# Tuning a nanobody against a GRAM domain-containing protein

The target is a GRAM domain-containing protein from Bacteroidota, possibly a single domain of it.

Target sequence: MMTVKLYENETVLKAANTSYYDSTAQVDGKLILTNQRIYFKTMTEEKKHIDFEILPNQIKEVMFFNTWKIIPNGLSVITKEGKELKFLVKNRDQWCLMINKMY

Starting nanobody: QVQLQESGGGLVQAGGSLRLSCAAAGRLVTIGHEGWFRQAPGKEREFVGTMQIYIDGSYYADSVKGRFIISRDNAKNTVYLQMNSLKPEDTAVYYCAANEKFNAFWNAQVYWGQGTQVTVSS

Computed backbone of the complex, before any changes:
């Protein structure tokens, strides 16, 4: 069971299994959208130092990418600082619509 | 180095079934990033399907949807392609492929198995 501490008046809007990618690792976990933030929670406590949040004011844009150049399951959140946070998710169109309403 | 070994190919009559196996060894293969491809004589290699276990998704080419099923045995680190209702058009060499571990993006090196022949007679 995943545990995320919510801020006051925070509600979860969407959550799904995801694989997160950075330049050094692939990490499995949950992608969680709330009314206040996007949160990535790693699958195991051993990797909880990799957990992070994305605040709406940090988001520059959301983009798609395809795995194997075919599979429409890639979602990138690009921050104003230029960092690209890559996720594999089902129903990425729905994620994109919901995230675009936040920022 | 990634080692991929396909097996299970052979000759089968149209309407029949065949199960291919892809055993993976090495540290570069990650769960949910193995793909199946095929190449018929005189044609380009085409995507068949993939299984992404962690995000609970499978994708198949339209030509095989409903007939082919990908599954995985994690204990054996083996991915299977169950091929049902086979047609002569499914005749091809079938390959499994994998991306490098920790580099699952589009510029990653793709590793291919040697292939297994599937022949479907009419």
């Amino acid at each position: 069971m995943m545990t995320v501490k919510l801020y006051e008046n925070e509600t979860v809007l969407k959550a799904a299994n995801t694989s997160y990618y950075d330049s050094t690792a692939q990490v499995d976990g949950k992608l969680i959208l709330t009314n206040q933030r996007i949160y990535f929670k790693t699958m195991t406590e051993e990797k909880k130092h990799i957990d992070f949040e994305i605040l709406p004011n940090q988001i520059k844009e959301v983009m798609f990418f395809n795995t194997w150049k075919i599979i429409p399951n890639g979602l990138s959140v690009i921050t104003k600082e230029g960092k690209e946070l890559k996720f594999l998710v089902k129903n990425r169109d729905q994620w994109c619509l919901m995230i675009n309403k936040m920022y | 180095q990634v080692q991929l070994q396909e097996s299970g190919g052979g000759l089968v009559q149209a309407g029949g079934s065949l199960r291919l196996s892809c055993a993976a060894a090495g540290r570069l293969v990650t769960i949910g990033h193995e793909g199946w491809f095929r190449q018929a004589p005189g044609k380009e290699r085409e995507f068949v399907g993939t299984m992404q276990i962690y995000i609970d998704g499978s994708y198949y080419a339209d030509s095989v949807k409903g007939r082919f099923i990908i599954s995985r045995d994690n204990a054996k680190n083996t991915v299977y392609l169950q091929m049902n209702s086979l047609k002569p058009e499914d005749t091809a060499v079938y390959y499994c492929a994998a991306n490098e571990k920790f580099n699952a993006f589009w510029n990653a090196q793709v590793y291919w198995g040697q292939g297994t022949q599937v022949t479907v007679s009419s």

The site spans strands carrying the target's Tyr21, Gln26 and Asp28, and a loop carrying Trp68, Ile70 and Ile71. The nanobody meets it with all three CDRs and some framework. Numbering is sequential along each chain, not an antibody scheme. Nothing here is measured: structures and binding effects are all computational predictions.

## Step 1: Y54S

With Y54S, predicted binding stays about level with the starting design. In CDR2, Tyr54 lies against the target's Asn17, Thr18, Asp28, Gly29 and Met43, hydrogen-bonding to the Gly29 backbone. Serine keeps only Asp28 but finds a hydrogen bond to Ser19, which may offset the lost packing. The start remains the working design.

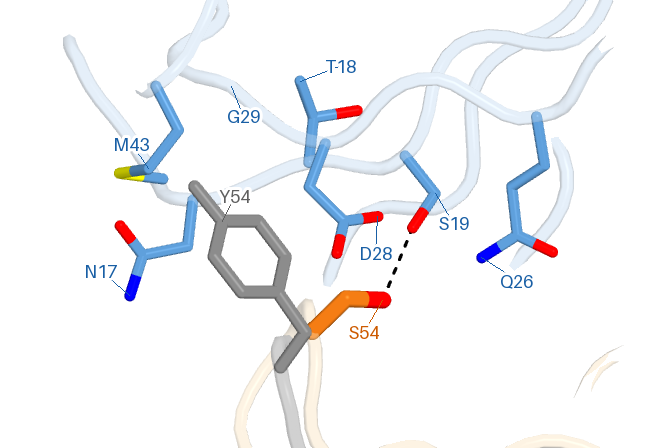
Y54S near target Thr18, Ser19 and Asp28, with the old side chain gray, the new one orange and target residues blue. Only one of the repeated predictions is pictured each time, with dashes for its possible hydrogen bonds; the text counts only contacts that most of the models share.

## Step 2: Q109P

What Q109P produces is much tighter predicted binding. CDR3's Gln109 has no stable contact, whereas proline rests on the target's Trp68. Binder His33 and Asn99 also form new contacts with that tryptophan as Ala97 leaves it, and Lys101 forms a salt bridge with target Asp28. Proline stacks well on aromatic rings and may stiffen the loop. This becomes the working design.

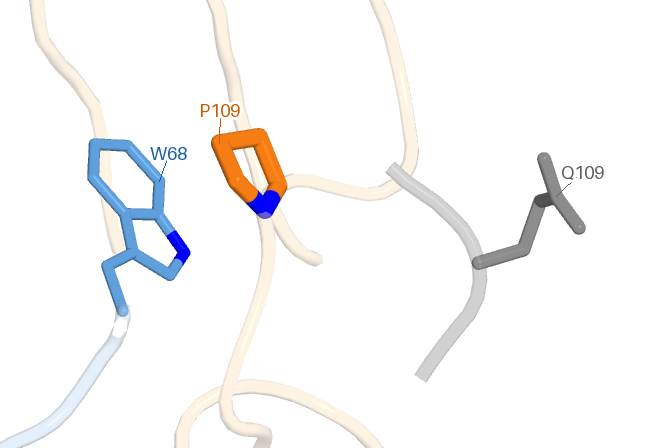
Q109P beside target Trp68, with the old binder overlaid on the new pose.

## Step 3: H33V + Y54N

For H33V + Y54N, the predicted result is near parity with the working design. In CDR1, valine keeps His33's contact with target Trp68 but loses Ile71. Asn54 trades most of the tyrosine's packing for hydrogen bonds to the target's Ser19 and Thr18 backbone, much as serine did. Neither is kept.

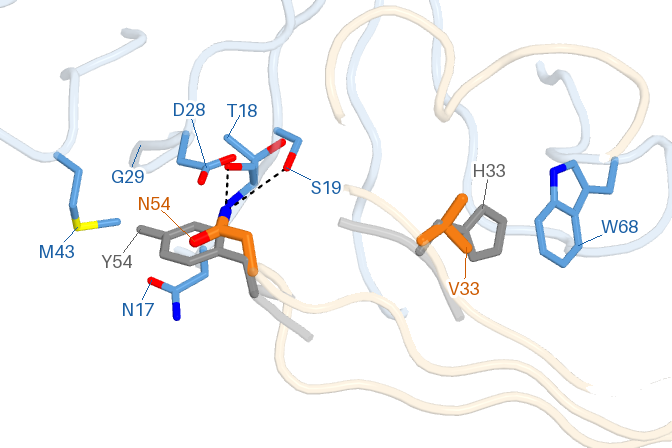
Y54N and H33V with target Thr18, Ser19, Asp28 and Trp68.

## Step 4: E34F + F105Y

E34F + F105Y leaves predicted binding essentially unchanged. CDR1 position 34 only grazes target Trp68 with either side chain, and CDR3 position 105 has no stable contact either way, which probably explains the indifference. Binder Tyr54 and Asn99 each lose a hydrogen bond without evident cost. The working design stands.

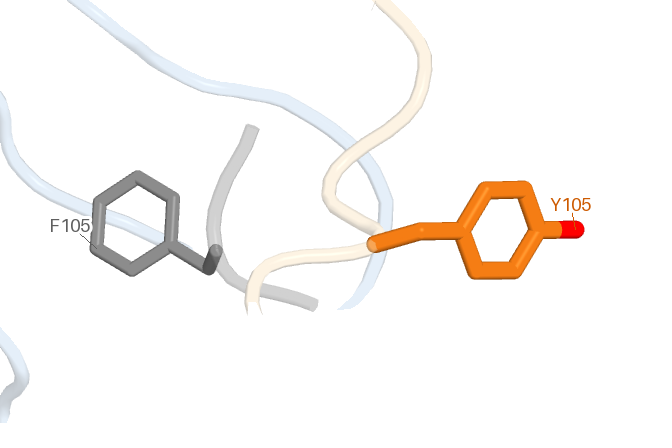
F105Y with the old binder overlaid on the new pose and no target residue close enough to draw.

## Step 5: Y59L + N99R + K101H

Y59L + N99R + K101H yields far weaker predicted binding, with no reliable placement on the target. Three contact points change together: CDR2's Tyr59 on target Ile71 and Pro72, Asn99's hydrogen bond to Trp68, and Lys101's salt bridge to Asp28. Histidine, shorter and mostly neutral, is a poor substitute for lysine, but the blame can't be apportioned. The variant is dropped.

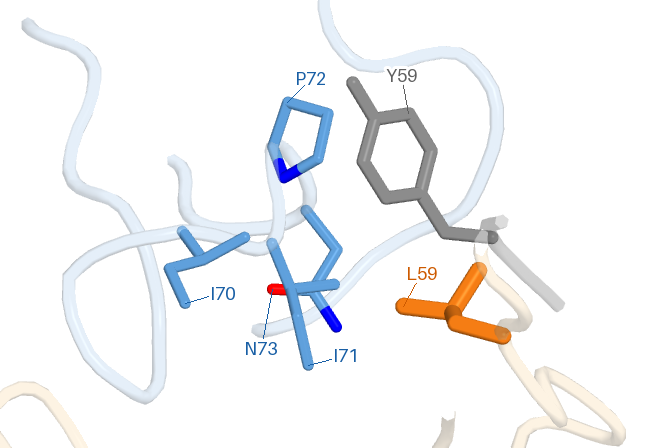
Y59L beside target Ile70, Ile71 and Pro72.

## Step 6: H33W + P109Q

Testing H33W + P109Q gives a large predicted loss, and the complex can't be modelled with confidence. Reverting Pro109 removes its ring from target Trp68, while tryptophan may be too bulky where His33 meets Trp68 and Ile71. Either could contribute, and both are discarded.

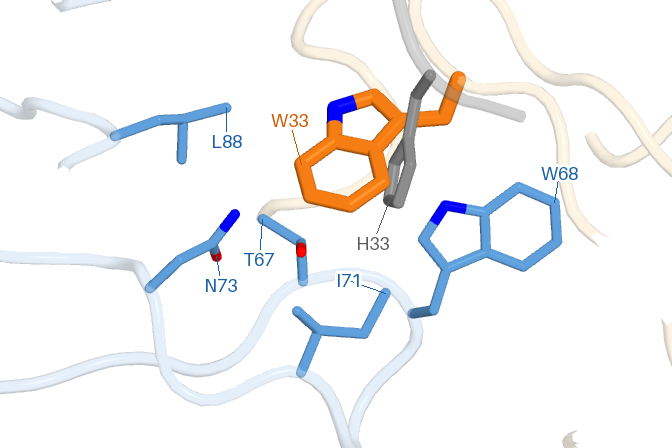
H33W near target Thr67, Trp68 and Ile71.

## Step 7: G35W + Y54R + K101I

With G35W + Y54R + K101I, predicted binding deteriorates sharply and no dependable pose emerges. CDR1's Gly35 sits at the edge of target Trp68, perhaps without room for another indole. Arginine replaces Tyr54's packed ring, and isoleucine can't reproduce Lys101's salt bridge to target Asp28. No single cause is isolated, and none carries forward.

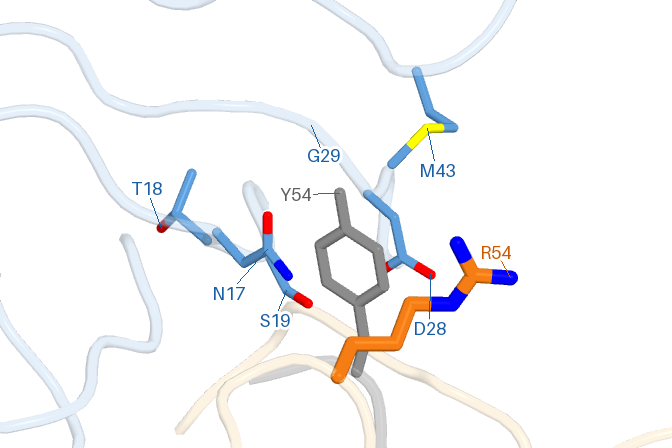
Y54R near target Asn17, Asp28 and Met43, with the variant overlaid on the earlier design's pose.

## Step 8: A98L

What A98L produces is much weaker predicted binding, again without a trustworthy pose. Ala98, at the base of CDR3, only brushes target Trp68, so lost contacts don't explain this. Leucine may instead crowd the nanobody's own packing and displace the loop. Alanine stays.

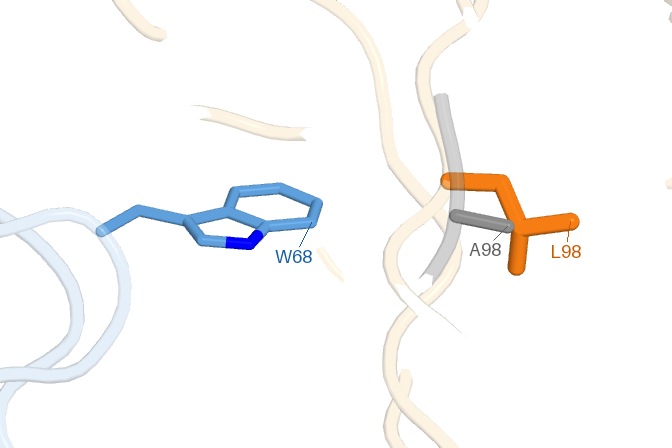
A98L beside target Trp68.

## Step 9: G57D + N107D

For G57D + N107D, the predicted result is a gain over the working design. CDR2's Gly57 has no stable contact, but aspartate reaches the target's Lys90. In CDR3, Asp107 lies against target Lys69, as the asparagine did. Acids near lysines plausibly help, although neither forms a salt bridge here and their contributions aren't separated. Both carry forward.

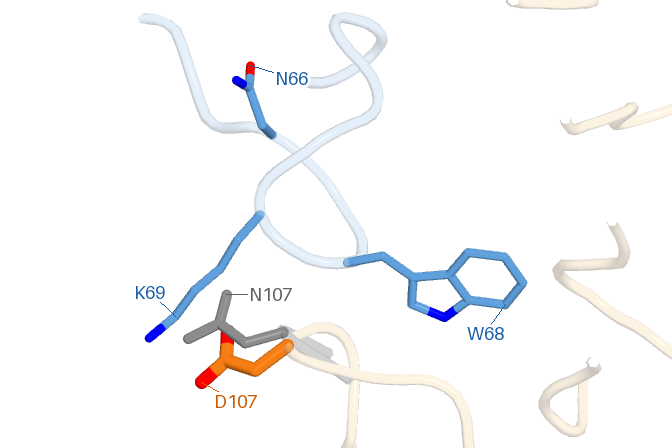
N107D near target Asn66, Trp68 and Lys69.

## Step 10: Y54F + D57S + D107Y

Y54F + D57S + D107Y leaves predicted binding about where it was. Phe54 keeps the tyrosine's packing but loses the hydrogen bond to the target's Gly29 backbone. Ser57 and Tyr107 only skim target Lys90 and Lys69, respectively, while binder Asp56 gains packing against Lys90. The two new aspartates therefore look replaceable in this combination, but the working design retains them.

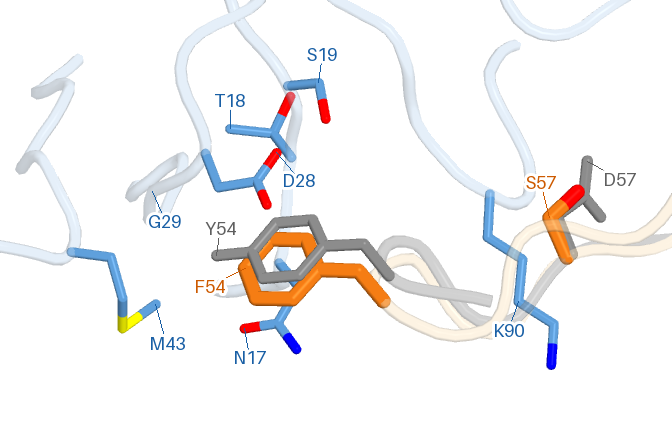
Y54F and D57S with target Asn17, Asp28, Met43 and Lys90.

## Step 11: A104I

A104I produces essentially unaltered predicted binding. CDR3's Ala104 has no lasting contact, and the longer isoleucine reaches target Gln26. Nonpolar contact with a flexible, polar side chain may simply be worth little. The mutation isn't adopted here.

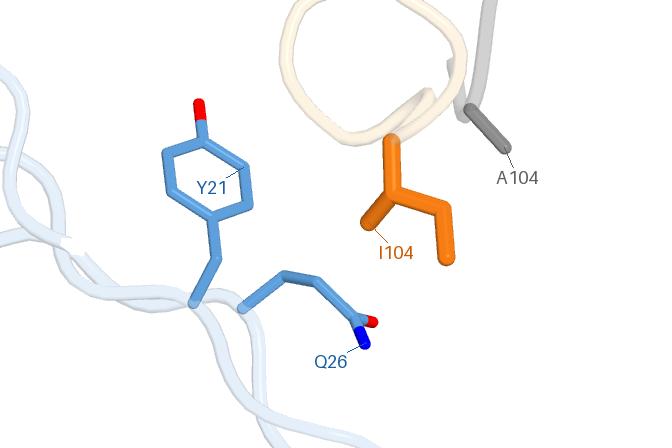
A104I beside target Tyr21 and Gln26.

## Step 12: G35Q + A97P + F102Y

Testing G35Q + A97P + F102Y gives a large predicted loss. Gln35 presses on target Trp68, which glycine only grazed, but in CDR3 Pro97 makes no stable contact and Tyr102 loses the phenylalanine's hold on target Gln26. Binder Asn99 leaves Trp68, and Lys101's salt bridge to Asp28 breaks. New contacts from binder Phe105 and Asp107 suggest a shifted CDR3, perhaps strained by proline. All three are dropped.

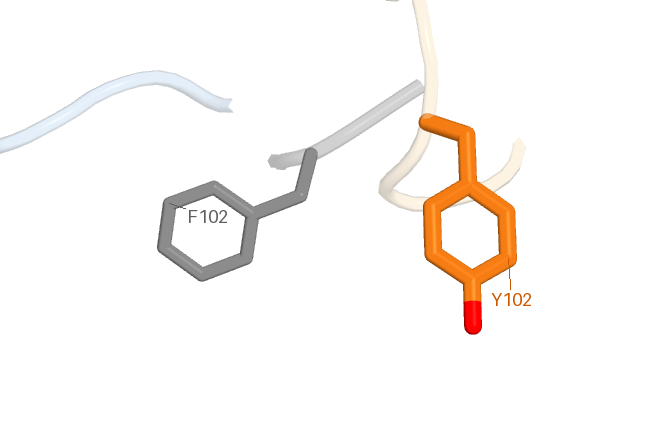
F102Y with the old binder overlaid on the new pose and no target residue close enough to draw.

## Step 13: H33L

With H33L, predicted binding holds roughly steady. His33 now touches target Trp68 and hydrogen-bonds to Thr67. Leucine gives up Thr67 but packs against Trp68 and Ile71, apparently an even exchange of polar for hydrophobic contact. Histidine stays.

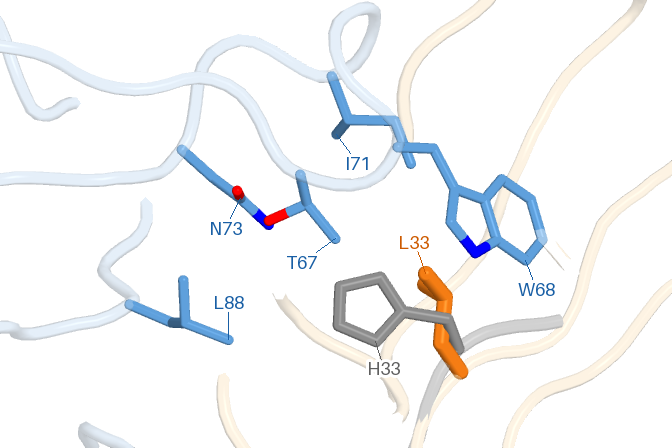
H33L near target Thr67, Trp68 and Ile71.

## Step 14: G35A + N99R + D107Y

What G35A + N99R + D107Y produces is far weaker predicted binding. Ala35 and Arg99 both pack on target Trp68, but binder His33 shifts from Thr67 and Trp68 to Tyr21. Tyr107 loses target Lys69, and Lys101's bridge to Asp28 disappears. Since D107Y was tolerated in step 10, crowding around Trp68 by the other two is a reasonable suspicion. None is kept.

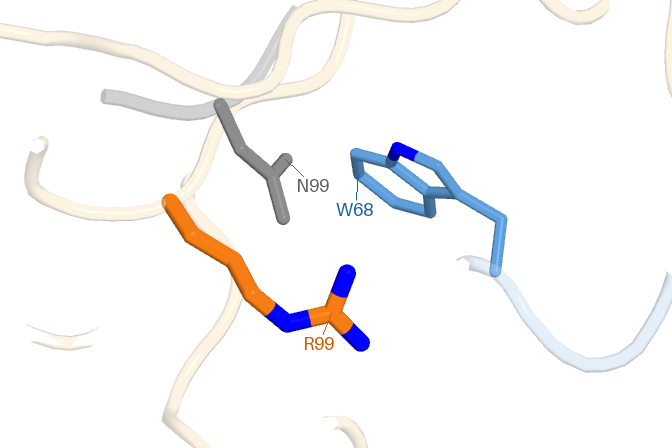
N99R beside target Trp68.

## Step 15: Y59F + A97F

For Y59F + A97F, the predicted result falls far below the working design. Phe59 preserves the tyrosine's contacts with target Ile70, Ile71 and Pro72. Phe97 packs on Trp68, which alanine only brushed, but framework Phe37 loses that tryptophan, and binder Asp56 and Asp107 lose their links to target Lys90 and Lys69. The added ring may be wedging the interface apart, though it isn't tested alone. The pair is discarded.

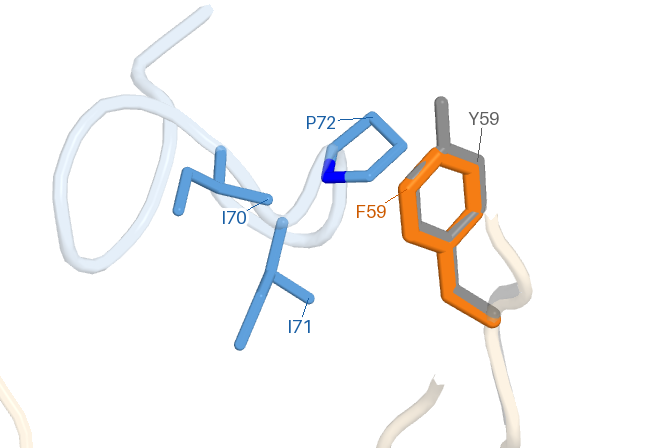
Y59F beside target Ile70, Ile71 and Pro72.

## Step 16: Q52N + N99D + A104I

Q52N + N99D + A104I improves predicted binding. Shortening CDR2's Gln52 removes its hydrogen bond to target Asn73, which binder His33 takes up. Asp99 keeps the asparagine's packing on target Trp68 and adds a hydrogen bond, plausibly to the indole NH. Ile104 now rests on target Tyr21. A104I alone was neutral, so the gain seems to need at least one partner. All three join the working design.

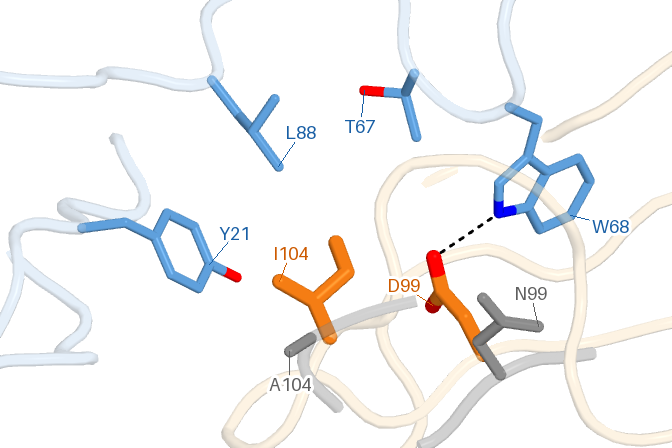
N99D and A104I with target Tyr21, Thr67 and Trp68.

## Step 17: D99W + N103L + D107I

D99W + N103L + D107I produces much weaker predicted binding. Trp99 still touches target Trp68 but loses the aspartate's hydrogen bond. Position 103's backbone hydrogen bond moves from target Gln26 to Trp68, Ile107 loses Lys69, and framework Phe37 leaves Trp68 and Ile70. Together, these hydrophobic replacements appear to rearrange CDR3, and they are dropped.

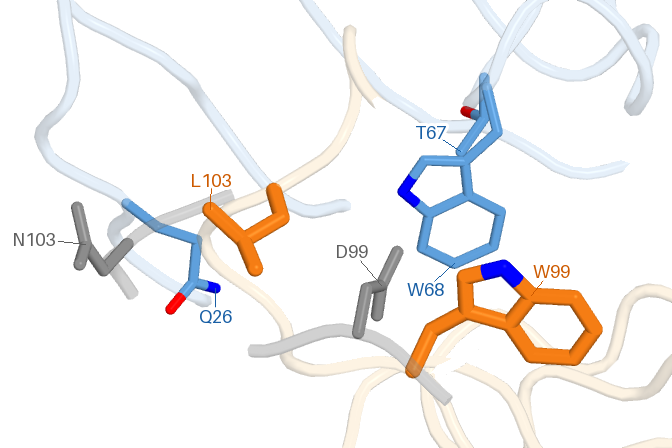
D99W and N103L with target Gln26, Thr67 and Trp68.

## The resulting design

The best design comes from step 16 and carries Q52N + G57D + N99D + A104I + N107D + Q109P. Its interface is confidently modelled, and it is predicted to bind far better than the start.

Final sequence: QVQLQESGGGLVQAGGSLRLSCAAAGRLVTIGHEGWFRQAPGKEREFVGTMNIYIDDSYYADSVKGRFIISRDNAKNTVYLQMNSLKPEDTAVYYCAADEKFNIFWDAPVYWGQGTQVTVSS

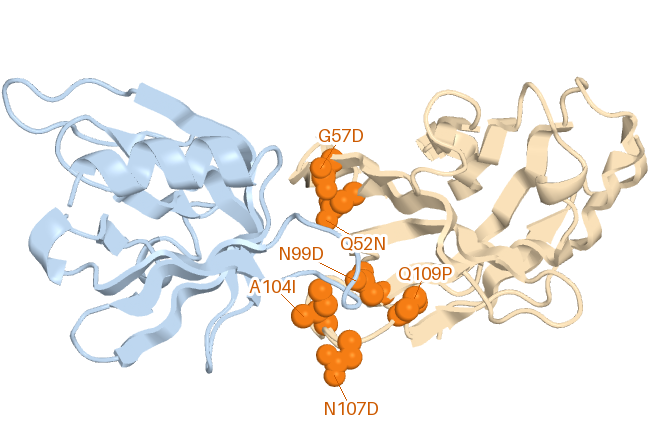
The final complex, with the target pale blue, the binder pale orange and side chains that differ from the start as orange spheres.

## What this target wants

The predictions favor a close fit around target Trp68, built from the binder's Pro109, a compact hydrogen-bond acceptor at 99, framework Phe37 and a medium-sized residue such as histidine or leucine at 33. Binder Phe47 and Tyr59 cover the neighboring hydrophobic stretch from Ile70 to Pro72, while Ile104 and Trp106 pack on target Tyr21.

Among charged contacts, the models favor keeping binder Lys101 paired with target Asp28. Acids at binder positions 56, 57 and 107 suit the target's Lys90 and Lys69, although the last two appear replaceable. Position 54 accepts aromatic or small polar side chains.

The main thing to avoid is bulk near Trp68. Every variant enlarging binder position 35, 97, 98 or 99 is predicted to bind much worse, though only A98L shows this in isolation.